This case study concerns a DUF4327 domain-containing protein from Nostocales and an antibody Fv built to bind it. The Fv pairs two variable domains, VH and VL, each numbered sequentially along its own chain.

Target: MTQQVIHPMVKLQRNVQSLVESNIIKPTDSIWKIALLYGNEWQHWKQELLDFGFSTQDPISELLAVETWDEEG

Starting design: VH: QVQLVQSGAEVKKPGSSVKVSCKVSGGNFKRYSSNWVRQAPGQGLEWMGRIIHINDSTNYAQKFQGRVTITADESTSTAYMELSSLRSEDTAVYYCARHGLLKDDDIWGQGTMVTVSS VL: DIQMTQSPSSLSASVGDRVTITCQASQDIRWRVNWYQHKPGKAPNLLISDAEFLETGVPSRFSGSGSGTHFTFTISSLQPEDIATYYCQHHHLSSPWTFGQGTKLEIK

Predicted structure:
Amino acid sequence: MTQQVIHPMVKLQRNVQSLVESNIIKPTDSIWKIALLYGNEWQHWKQELLDFGFSTQDPISELLAVETWDEEG
Amino acid sequence: QVQLVQSGAEVKKPGSSVKVSCKVSGGNFKRYSSNWVRQAPGQGLEWMGRIIHINDSTNYAQKFQGRVTITADESTSTAYMELSSLRSEDTAVYYCARHGLLKDDDIWGQGTMVTVSS
Amino acid sequence: DIQMTQSPSSLSASVGDRVTITCQASQDIRWRVNWYQHKPGKAPNLLISDAEFLETGVPSRFSGSGSGTHFTFTISSLQPEDIATYYCQHHHLSSPWTFGQGTKLEIK
Repeated sequence: MTQQVIHPMVKLQRNVQSLVESNIIKPTDSIWKIALLYGNEWQHWKQELLDFGFSTQDPISELLAVETWDEEG
Repeated sequence: QVQLVQSGAEVKKPGSSVKVSCKVSGGNFKRYSSNWVRQAPGQGLEWMGRIIHINDSTNYAQKFQGRVTITADESTSTAYMELSSLRSEDTAVYYCARHGLLKDDDIWGQGTMVTVSS
Repeated sequence: DIQMTQSPSSLSASVGDRVTITCQASQDIRWRVNWYQHKPGKAPNLLISDAEFLETGVPSRFSGSGSGTHFTFTISSLQPEDIATYYCQHHHLSSPWTFGQGTKLEIK
């Protein structure tokens, strides 16, 4: 049985959604708030977000609104 | 390298309390939750409660409500679980587990055996 | 609290067999299921997070799928080192965790 590759941004999106649902962050907060929570690991996720056209000034709600991650790679 | 080191095994009498510590080495304490899970002999895994370190909020399993208290000391990067009014059925291995708020790290301590006997 | 009903309770299989374990949640929990392996004398080990994500360092023979209320964990080709008890778990940041009752996997 072959497991399909799941886009790594789906995992980030789900984790961020859990933080919103738990009232740790708000959907109106900027993506920069995620950087504060990641700390040392932010550079990795910053590059992933840039590759998908996000900036740290975008609201978290825009990250959560992505329905499909249609990039090769 | 991140490690969770728990306090040593304990033998307790019924009616007493036990406090198990879980010290985190490395990493950022605030970016995680500390969960407590036990396994009695011949039984499955049983979640007892958690503390989320960024805001110190706690949740307890209904079965343990009123008997369990979970706390943390950020300055020592240590979480604690105290179980009171011990009974013989509380004999179990107690684990602490760290779960990342954004990173799906799931790291467990070595376990602490607590034996409750007269 | 969410109840997780795991099936089967025990399973005996041969090396190389495909093993499937299922878990039913008492209500829709979307993707909030983890799968753990627990070997005697060791701490539980997370294999699959959020229904489908293989954890770092976990062999590719392990996989998970499902959403909503029905979840499946699969070992594509059973190895001798896979002897363990396997647990599904509902997880949530602000709600109680709930483990299934476990599936004890044995090798014939």

The structures here are computed models, and every effect on binding comes from a prediction model's scoring of the interface; nothing is measured.

In the starting model, the VH sits on the target's helical surface. VH Leu102 lies among Asn15, Val16, Leu19, Leu37 and Tyr38 of the target. Around this greasy center is a charged rim: VH Lys103 pairs with target Glu41, and VH Asp104 with target Lys11. The side chain of VH Arg31 hydrogen-bonds to the backbone of target Leu36 and Leu37. The VL covers the neighboring surface. Its Arg30 and Arg32 pair with target Glu21, Asp50 with Lys11, and Glu52 with Arg14, while Phe53 rests on Ile6, Val10, Lys11 and Arg14. VL Leu93 reaches Leu19, Ser22 and Ile24. This design is the first baseline; any variant that ranks better replaces it.

## Step 1: VL position 93

The mutation is VL Leu93→Val. In CDR-L3, Leu93 packs against target Leu19, Ser22 and Ile24.

The variant ranks better than the baseline and replaces it. Val93 now contacts target Ser18 and Ile24. A likely reason is that valine stays hydrophobic, as Ile24 requires, while taking up less space. Some contacts elsewhere also change, so the local swap may not be the whole story.

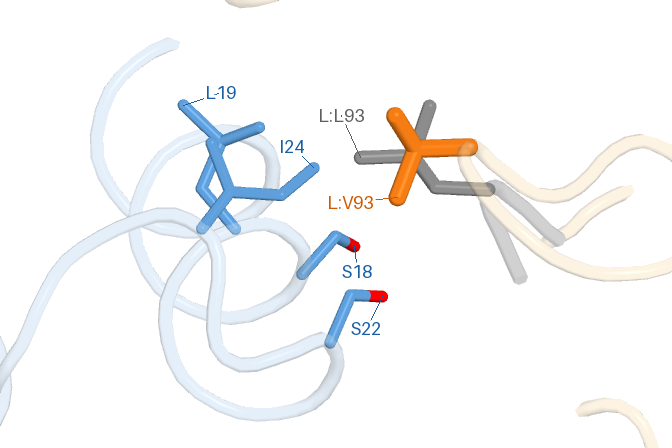
VL Leu93→Val near target Ser18, Leu19, Ser22 and Ile24, with the old side chain in gray, the new one in orange and the target's residues in blue. Dashes in these pictures mark polar contacts in a single prediction; the text goes by what most predictions agree on, which may be fewer bonds.

## Step 2: VH position 103 with VL positions 31 and 50

Three mutations come together: VH Lys103→Tyr + VL Trp31→Gln + VL Asp50→Leu. Lys103 forms a salt bridge with target Glu41 and lies against Tyr38. Trp31 covers target Arg14, and the backbone of Asp50 hydrogen-bonds to the same arginine.

Computed binding goes down, and the baseline stays. The model does not place the new side chains reliably, so their contacts cannot be read. The set gives up a positive charge facing Glu41 and a broad aromatic surface over Arg14, either of which may matter, but the trial cannot separate them.

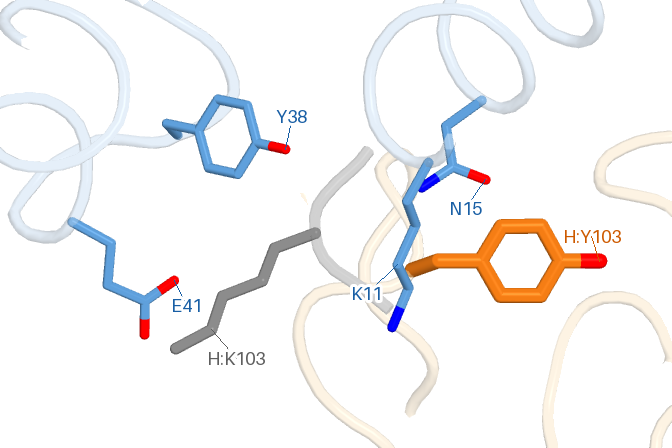
VH Lys103→Tyr near target Lys11, Asn15, Tyr38 and Glu41.

## Step 3: VH positions 31 and 103

The pair is VH Arg31→Ser + VH Lys103→Ser. Arg31, in CDR-H1, lies along target Leu37, Tyr38 and Gly39. Lys103 still pairs with target Glu41 and touches Tyr38.

The double mutant is predicted to stabilize the complex and becomes the baseline. The side chain of Ser31 hydrogen-bonds to the backbone of Leu36 and keeps contact with Leu37, while Ser103 makes only slight contact with Tyr38 and Glu41. The lost salt bridge would suggest the opposite result, and VH Asp105 now sits near Glu41, a like charge. The contacts therefore do not explain the gain, which belongs to the pair.

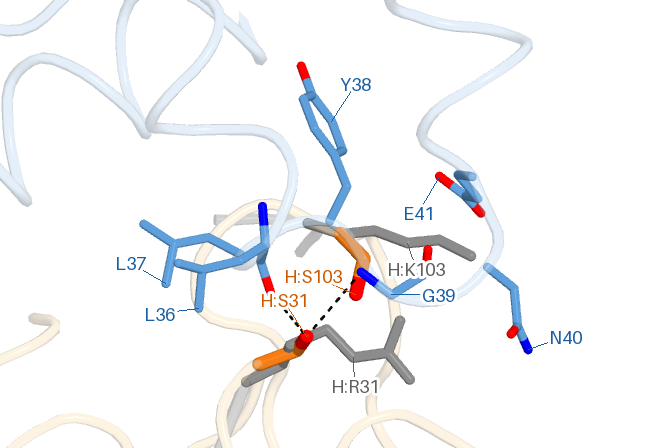
VH Arg31→Ser and Lys103→Ser near target Leu36, Leu37, Tyr38, Gly39, Asn40 and Glu41.

## Step 4: VL position 30

The mutation is VL Arg30→Glu, in CDR-L1. Arg30 forms a salt bridge with target Glu21.

The variant ranks level with the baseline, which stays. Glu30 makes no lasting contact with the target. Reversing the charge removes the attraction to Glu21 at no clear predicted cost, so that salt bridge probably contributes little here.

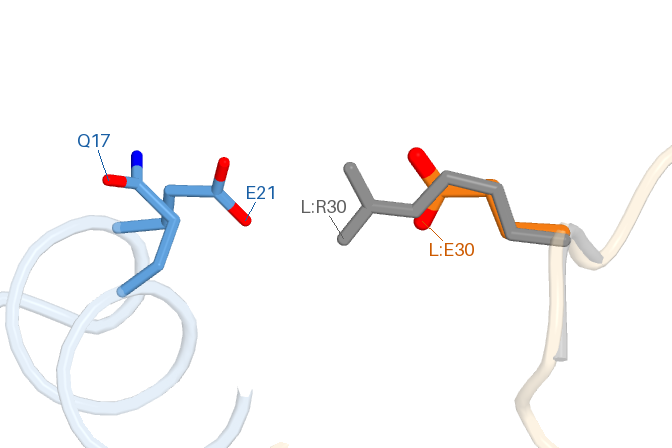
VL Arg30→Glu near target Gln17 and Glu21.

## Step 5: VH position 55

The mutation is VH Asn55→Gln, in CDR-H2. Asn55 only grazes target Ile24.

Computed binding is essentially unchanged, and the baseline stays. The longer Gln55 does pack against Ile24, but a polar amide probably gains little from a hydrophobic neighbor.

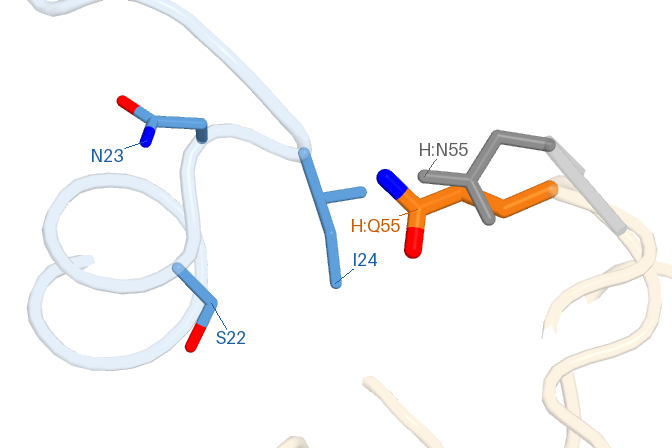
VH Asn55→Gln near target Ser22, Asn23 and Ile24.

## Step 6: VL position 52

The mutation is VL Glu52→Tyr, in CDR-L2. Glu52 forms a salt bridge with target Arg14.

No clear change is predicted, and the baseline stays. Tyr52 leans on target Ile6, and its backbone hydrogen-bonds to Gln3. One plausible reading is a trade, with aromatic contact making up for the lost charge pair.

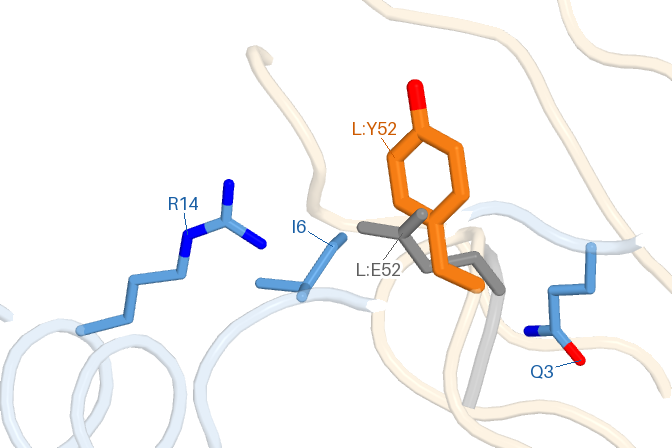
VL Glu52→Tyr near target Gln3, Ile6 and Arg14.

## Step 7: VH position 101

The mutation is VH Leu101→Val, in CDR-H3. Leu101 has light contact with target Asn15, Leu19 and Leu37.

The variant ranks worse, and the baseline stays. Val101 packs against Leu37 but no longer reaches Asn15 or Leu19. The shorter side chain probably fills this hydrophobic area less well.

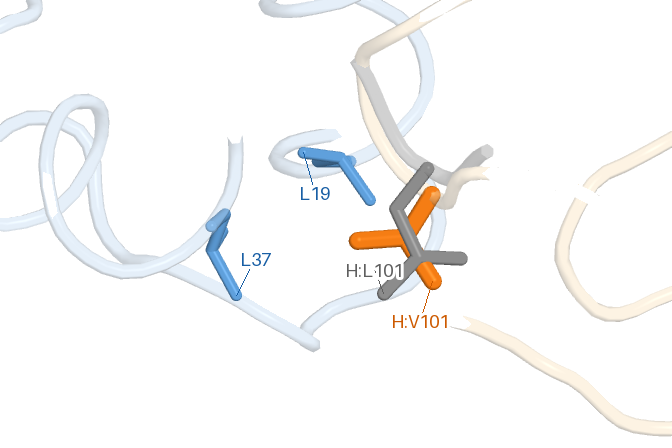
VH Leu101→Val near target Leu19 and Leu37.

## Step 8: VL position 53

The mutation is VL Phe53→Asp, in CDR-L2. Phe53 packs against target Ile6 and Lys11.

The variant ranks about even with the baseline, which stays. Asp53 still touches Ile6 and now forms a salt bridge with Lys11. The new charge attraction may offset the lost aromatic surface.

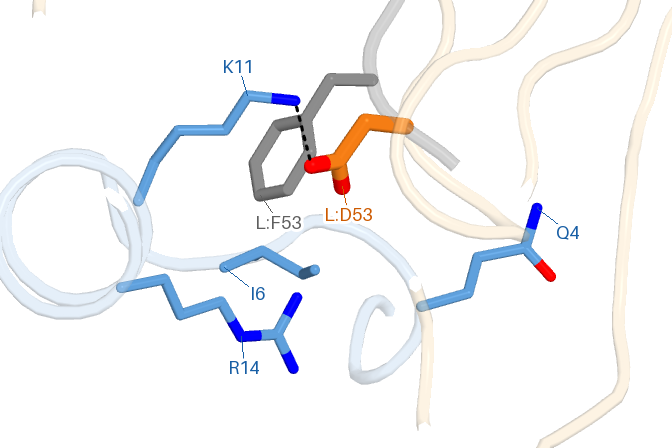
VL Phe53→Asp near target Gln4, Ile6, Lys11 and Arg14.

## Step 9: VH position 102

The mutation is VH Leu102→Phe, at the center of the interface. Leu102 is surrounded by target Asn15, Val16, Leu19, Ile34, Leu37 and Tyr38, and its backbone hydrogen-bonds to Asn15.

The mutation is predicted to destabilize the complex, so the baseline stays. Yet Phe102 keeps most of these neighbors, adds Leu12, and gains a backbone hydrogen bond to Tyr38. The contact list does not account for the loss; the bulkier ring may simply fit less comfortably.

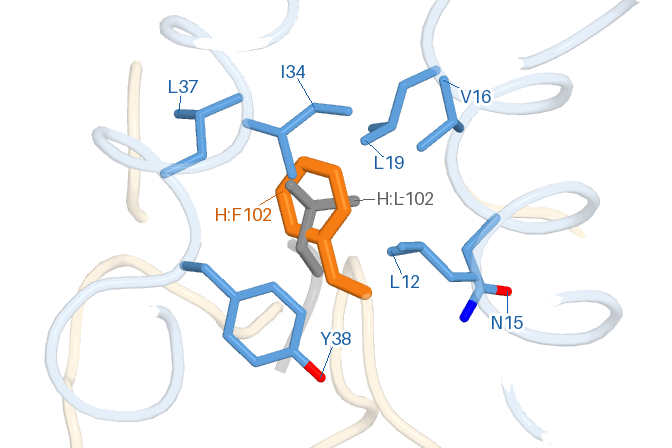
VH Leu102→Phe near target Leu12, Asn15, Val16, Leu19, Ile34, Leu37 and Tyr38.

## Step 10: VH position 101 with VL positions 32 and 94

The set is VH Leu101→Val + VL Arg32→His + VL Ser94→Gln. Leu101 lightly touches target Asn15, Leu19 and Leu37. Arg32 hydrogen-bonds to Ser18 and pairs with Glu21, and Ser94 hydrogen-bonds to Ser22.

Computed binding goes down, and the baseline stays. Val101 has only light contact with Leu19 and Leu37, and His32 only with Ser18. Gln94 still reaches Ser22, bonding to its backbone. Leu101→Val also ranks worse alone in step 7, so it may contribute here, but the shares of the other two are unknown.

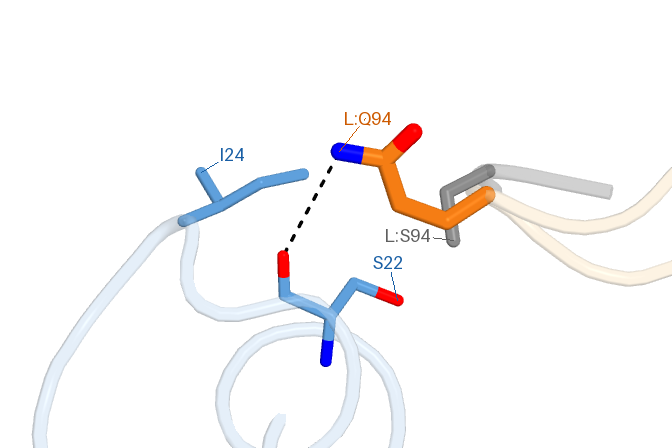
VL Ser94→Gln near target Ser22 and Ile24.

## Step 11: VH position 104 with VL positions 30 and 32

The set is VH Asp104→Arg + VL Arg30→Glu + VL Arg32→Lys. Asp104 pairs with target Lys11 but also sits near Glu41, a like charge. Arg30 pairs with Glu21, and Arg32 contacts Ser18 and Glu21.

The triple mutant ranks better and becomes the baseline. The binder shifts on the target. The backbone of Arg104 hydrogen-bonds to Glu41, Glu30 forms a salt bridge with Arg14, and Lys32 lightly touches Asn15 and Ser18. Better charge matching is a reasonable explanation: a positive residue now lies by Glu41 and a negative one by Arg14. Credit still belongs to the set, since Arg30→Glu makes no clear difference alone in step 4.

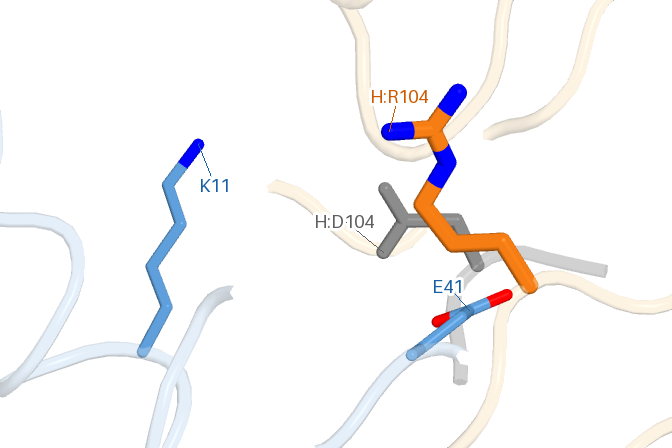
VH Asp104→Arg near target Lys11 and Glu41.

## Step 12: VH position 55 again

VH Asn55→Gln returns on the new baseline, where Asn55 lightly touches target Asn23 and Ile24.

This time the variant ranks far worse, and the baseline stays. Gln55 again packs against Ile24, as in step 5, and some VL contacts even appear. Nothing in the contacts explains the drop; it shows that a mutation's predicted effect can depend on the design around it.

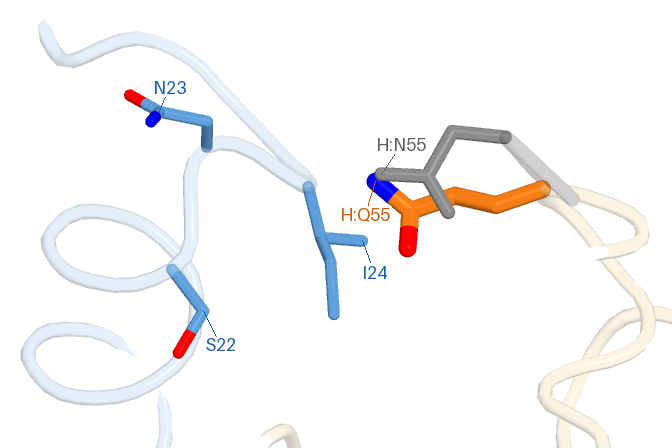
VH Asn55→Gln on the newer baseline, near target Ser22, Asn23 and Ile24.

## Step 13: VH positions 103 and 104

The pair is VH Ser103→Tyr + VH Arg104→Tyr. Ser103 packs against target Tyr38 and Glu41, and the backbone of Arg104 hydrogen-bonds to Glu41.

Computed binding goes down sharply, and the baseline stays. The binder shifts, Tyr103 rests on Tyr38, and Tyr104 lies against Lys11. The pair adds bulk and removes a positive charge near Glu41; either could contribute.

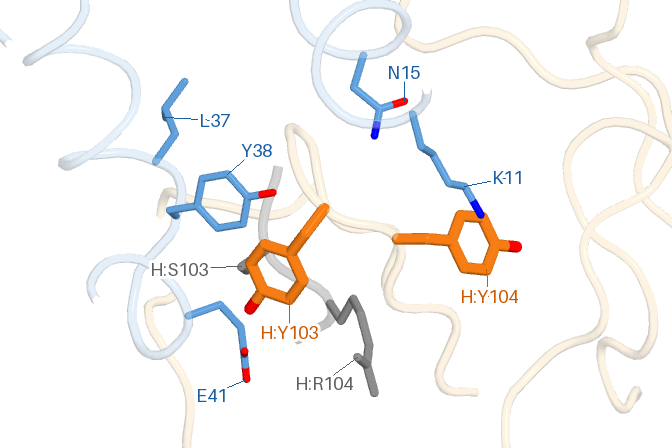
VH Ser103→Tyr and Arg104→Tyr near target Lys11, Asn15, Leu37, Tyr38 and Glu41.

## Step 14: VH position 28

The mutation is VH Asn28→Leu, in CDR-H1. Asn28 just brushes target Leu36.

The prediction hardly moves, and the baseline stays. Leu28 has the same slight contact, so its added hydrophobicity probably finds little to work on.

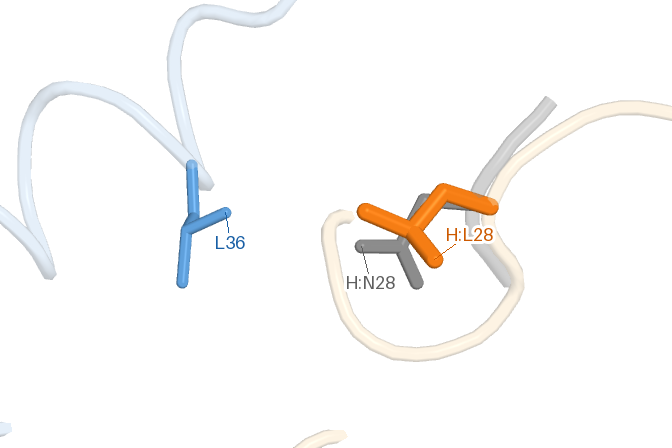
VH Asn28→Leu near target Leu36.

## Step 15: VH position 31

The mutation is VH Ser31→Gly. The side chain of Ser31 hydrogen-bonds to the backbone of target Leu36 and packs against Leu37.

The variant ranks worse, and the baseline stays. Gly31 keeps only a faint contact with Leu37. Glycine has no side chain to make the hydrogen bond, which probably explains the loss.

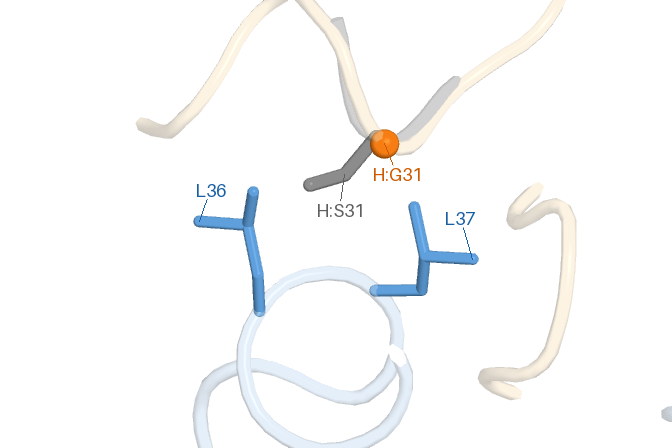
VH Ser31→Gly near target Leu36 and Leu37.

## Step 16: VH position 33

The mutation is VH Ser33→Thr, in CDR-H1. Ser33 has no lasting contact with the target.

The mutation is predicted to stabilize the complex, and the variant becomes the baseline. Thr33 does not settle against the target either, but VH Leu101 now packs against Ile24. Any benefit is probably indirect, and the contacts do not show how it arises.

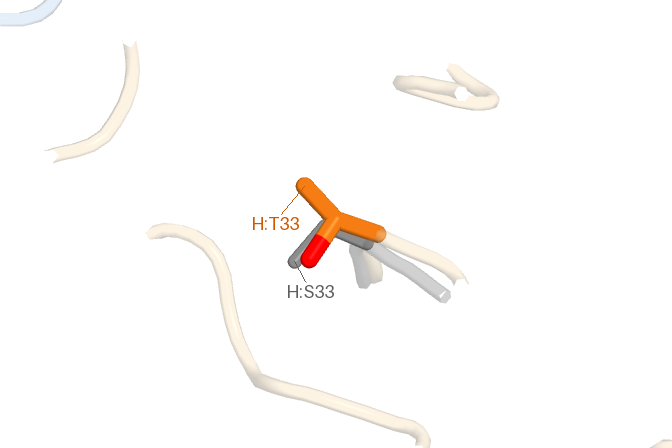
VH Ser33→Thr, with no target residue close enough to be drawn.

## Step 17: VH positions 30 and 101 with VL position 30

The set is VH Lys30→Arg + VH Leu101→Gly + VL Glu30→Asp. VH Lys30 grazes target Leu37, Leu101 packs against Leu19 and Ile24, and VL Glu30 pairs with Arg14.

The variant ranks far worse, and the baseline stays. The new residues cannot be placed with confidence. Losing the whole leucine side chain is a likely contributor, since the other two mutations preserve charge, but they are not tested separately.

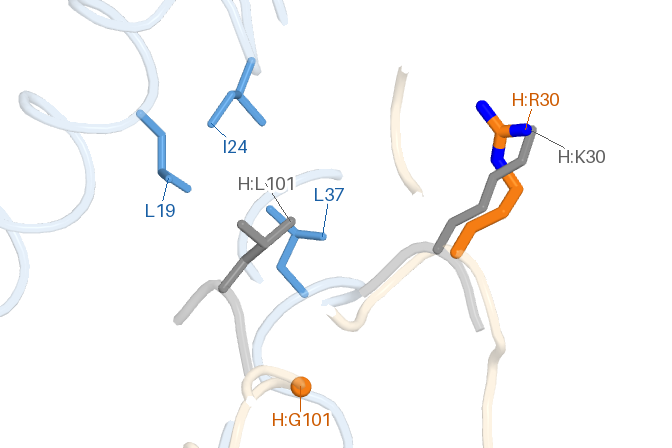
VH Leu101→Gly and Lys30→Arg, laid onto the earlier design's pose, near target Leu19, Ile24 and Leu37.

## Step 18: VH position 103 with VL position 93

The pair is VH Ser103→Asp + VL Val93→Met. Ser103 packs against target Tyr38, and Val93 against Ser18, Leu19 and Ile24.

Computed binding falls steeply, and the baseline stays. The binder shifts. Asp103 lies near Glu41, Met93 touches Leu19, Ser22 and Ile24, and the salt bridge between VL Glu30 and Arg14 disappears. Repulsion between Asp103 and Glu41 is a plausible cause, though methionine's share is unknown.

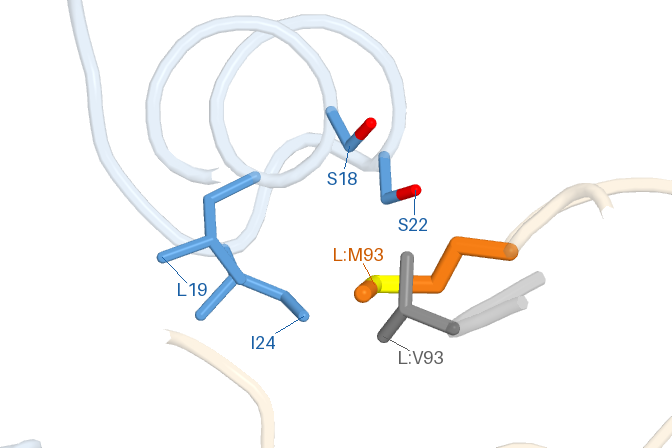
VL Val93→Met near target Ser18, Leu19, Ser22 and Ile24.

## The final design

The best design overall is the baseline set in step 16. It carries VH Arg31→Ser, Ser33→Thr, Lys103→Ser and Asp104→Arg, with VL Arg30→Glu, Arg32→Lys and Leu93→Val. It ranks far better than the starting design, and its interface is modelled with confidence.

Final design: VH: QVQLVQSGAEVKKPGSSVKVSCKVSGGNFKSYTSNWVRQAPGQGLEWMGRIIHINDSTNYAQKFQGRVTITADESTSTAYMELSSLRSEDTAVYYCARHGLLSRDDIWGQGTMVTVSS VL: DIQMTQSPSSLSASVGDRVTITCQASQDIEWKVNWYQHKPGKAPNLLISDAEFLETGVPSRFSGSGSGTHFTFTISSLQPEDIATYYCQHHHVSSPWTFGQGTKLEIK

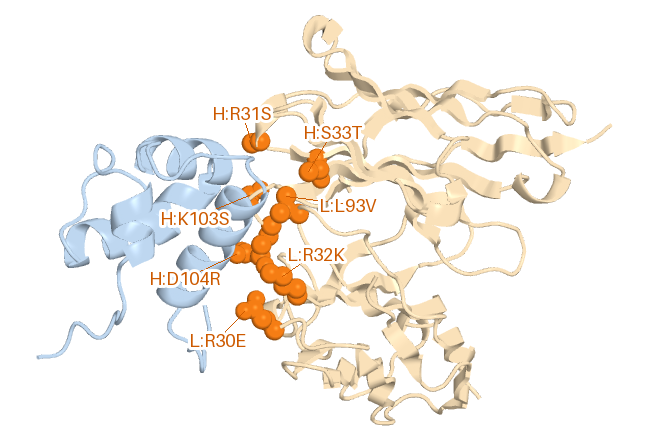
The whole final complex, with the target in pale blue, the binder in pale orange and the side chains that differ from the start as orange spheres.

## What this target wants from a binder

The predictions favor a hydrophobic center. VH Leu102 fills the area formed by target Val16, Leu19, Ile34, Leu37 and Tyr38, and phenylalanine ranks worse there. VH Leu101 is best left as leucine: valine alone ranks worse, and glycine appears only in a failing set. At VL position 93, valine outranks leucine beside Ile24; methionine is tried only alongside another mutation.

Around that center, small and polar side chains do well. VH Ser31 keeps a hydrogen bond to the backbone of Leu36 that glycine cannot make. Serine at VH position 103 arrives in a successful pair, while the sets bringing tyrosine or aspartate there rank worse.

Charge should complement the target: positive near Glu41, as with VH Arg104, and negative near Arg14 and Lys11, as with VL Glu30 and Glu52. This support is less direct, because Arg104 and Glu30 enter together, and the Lys103 salt bridge to Glu41 is given up in a pair that ranks better. A salt bridge alone does not guarantee a gain.

The predictions advise against trimming VH Leu101, enlarging VH Leu102 or placing negative charge beside Glu41. VH position 28 and VL positions 52 and 53 tolerate the single changes tried, though each is tested against only one baseline. VH Asn55 is the caution: the same mutation is neutral in one baseline and strongly unfavorable in another, so tolerance is worth checking again whenever the design changes.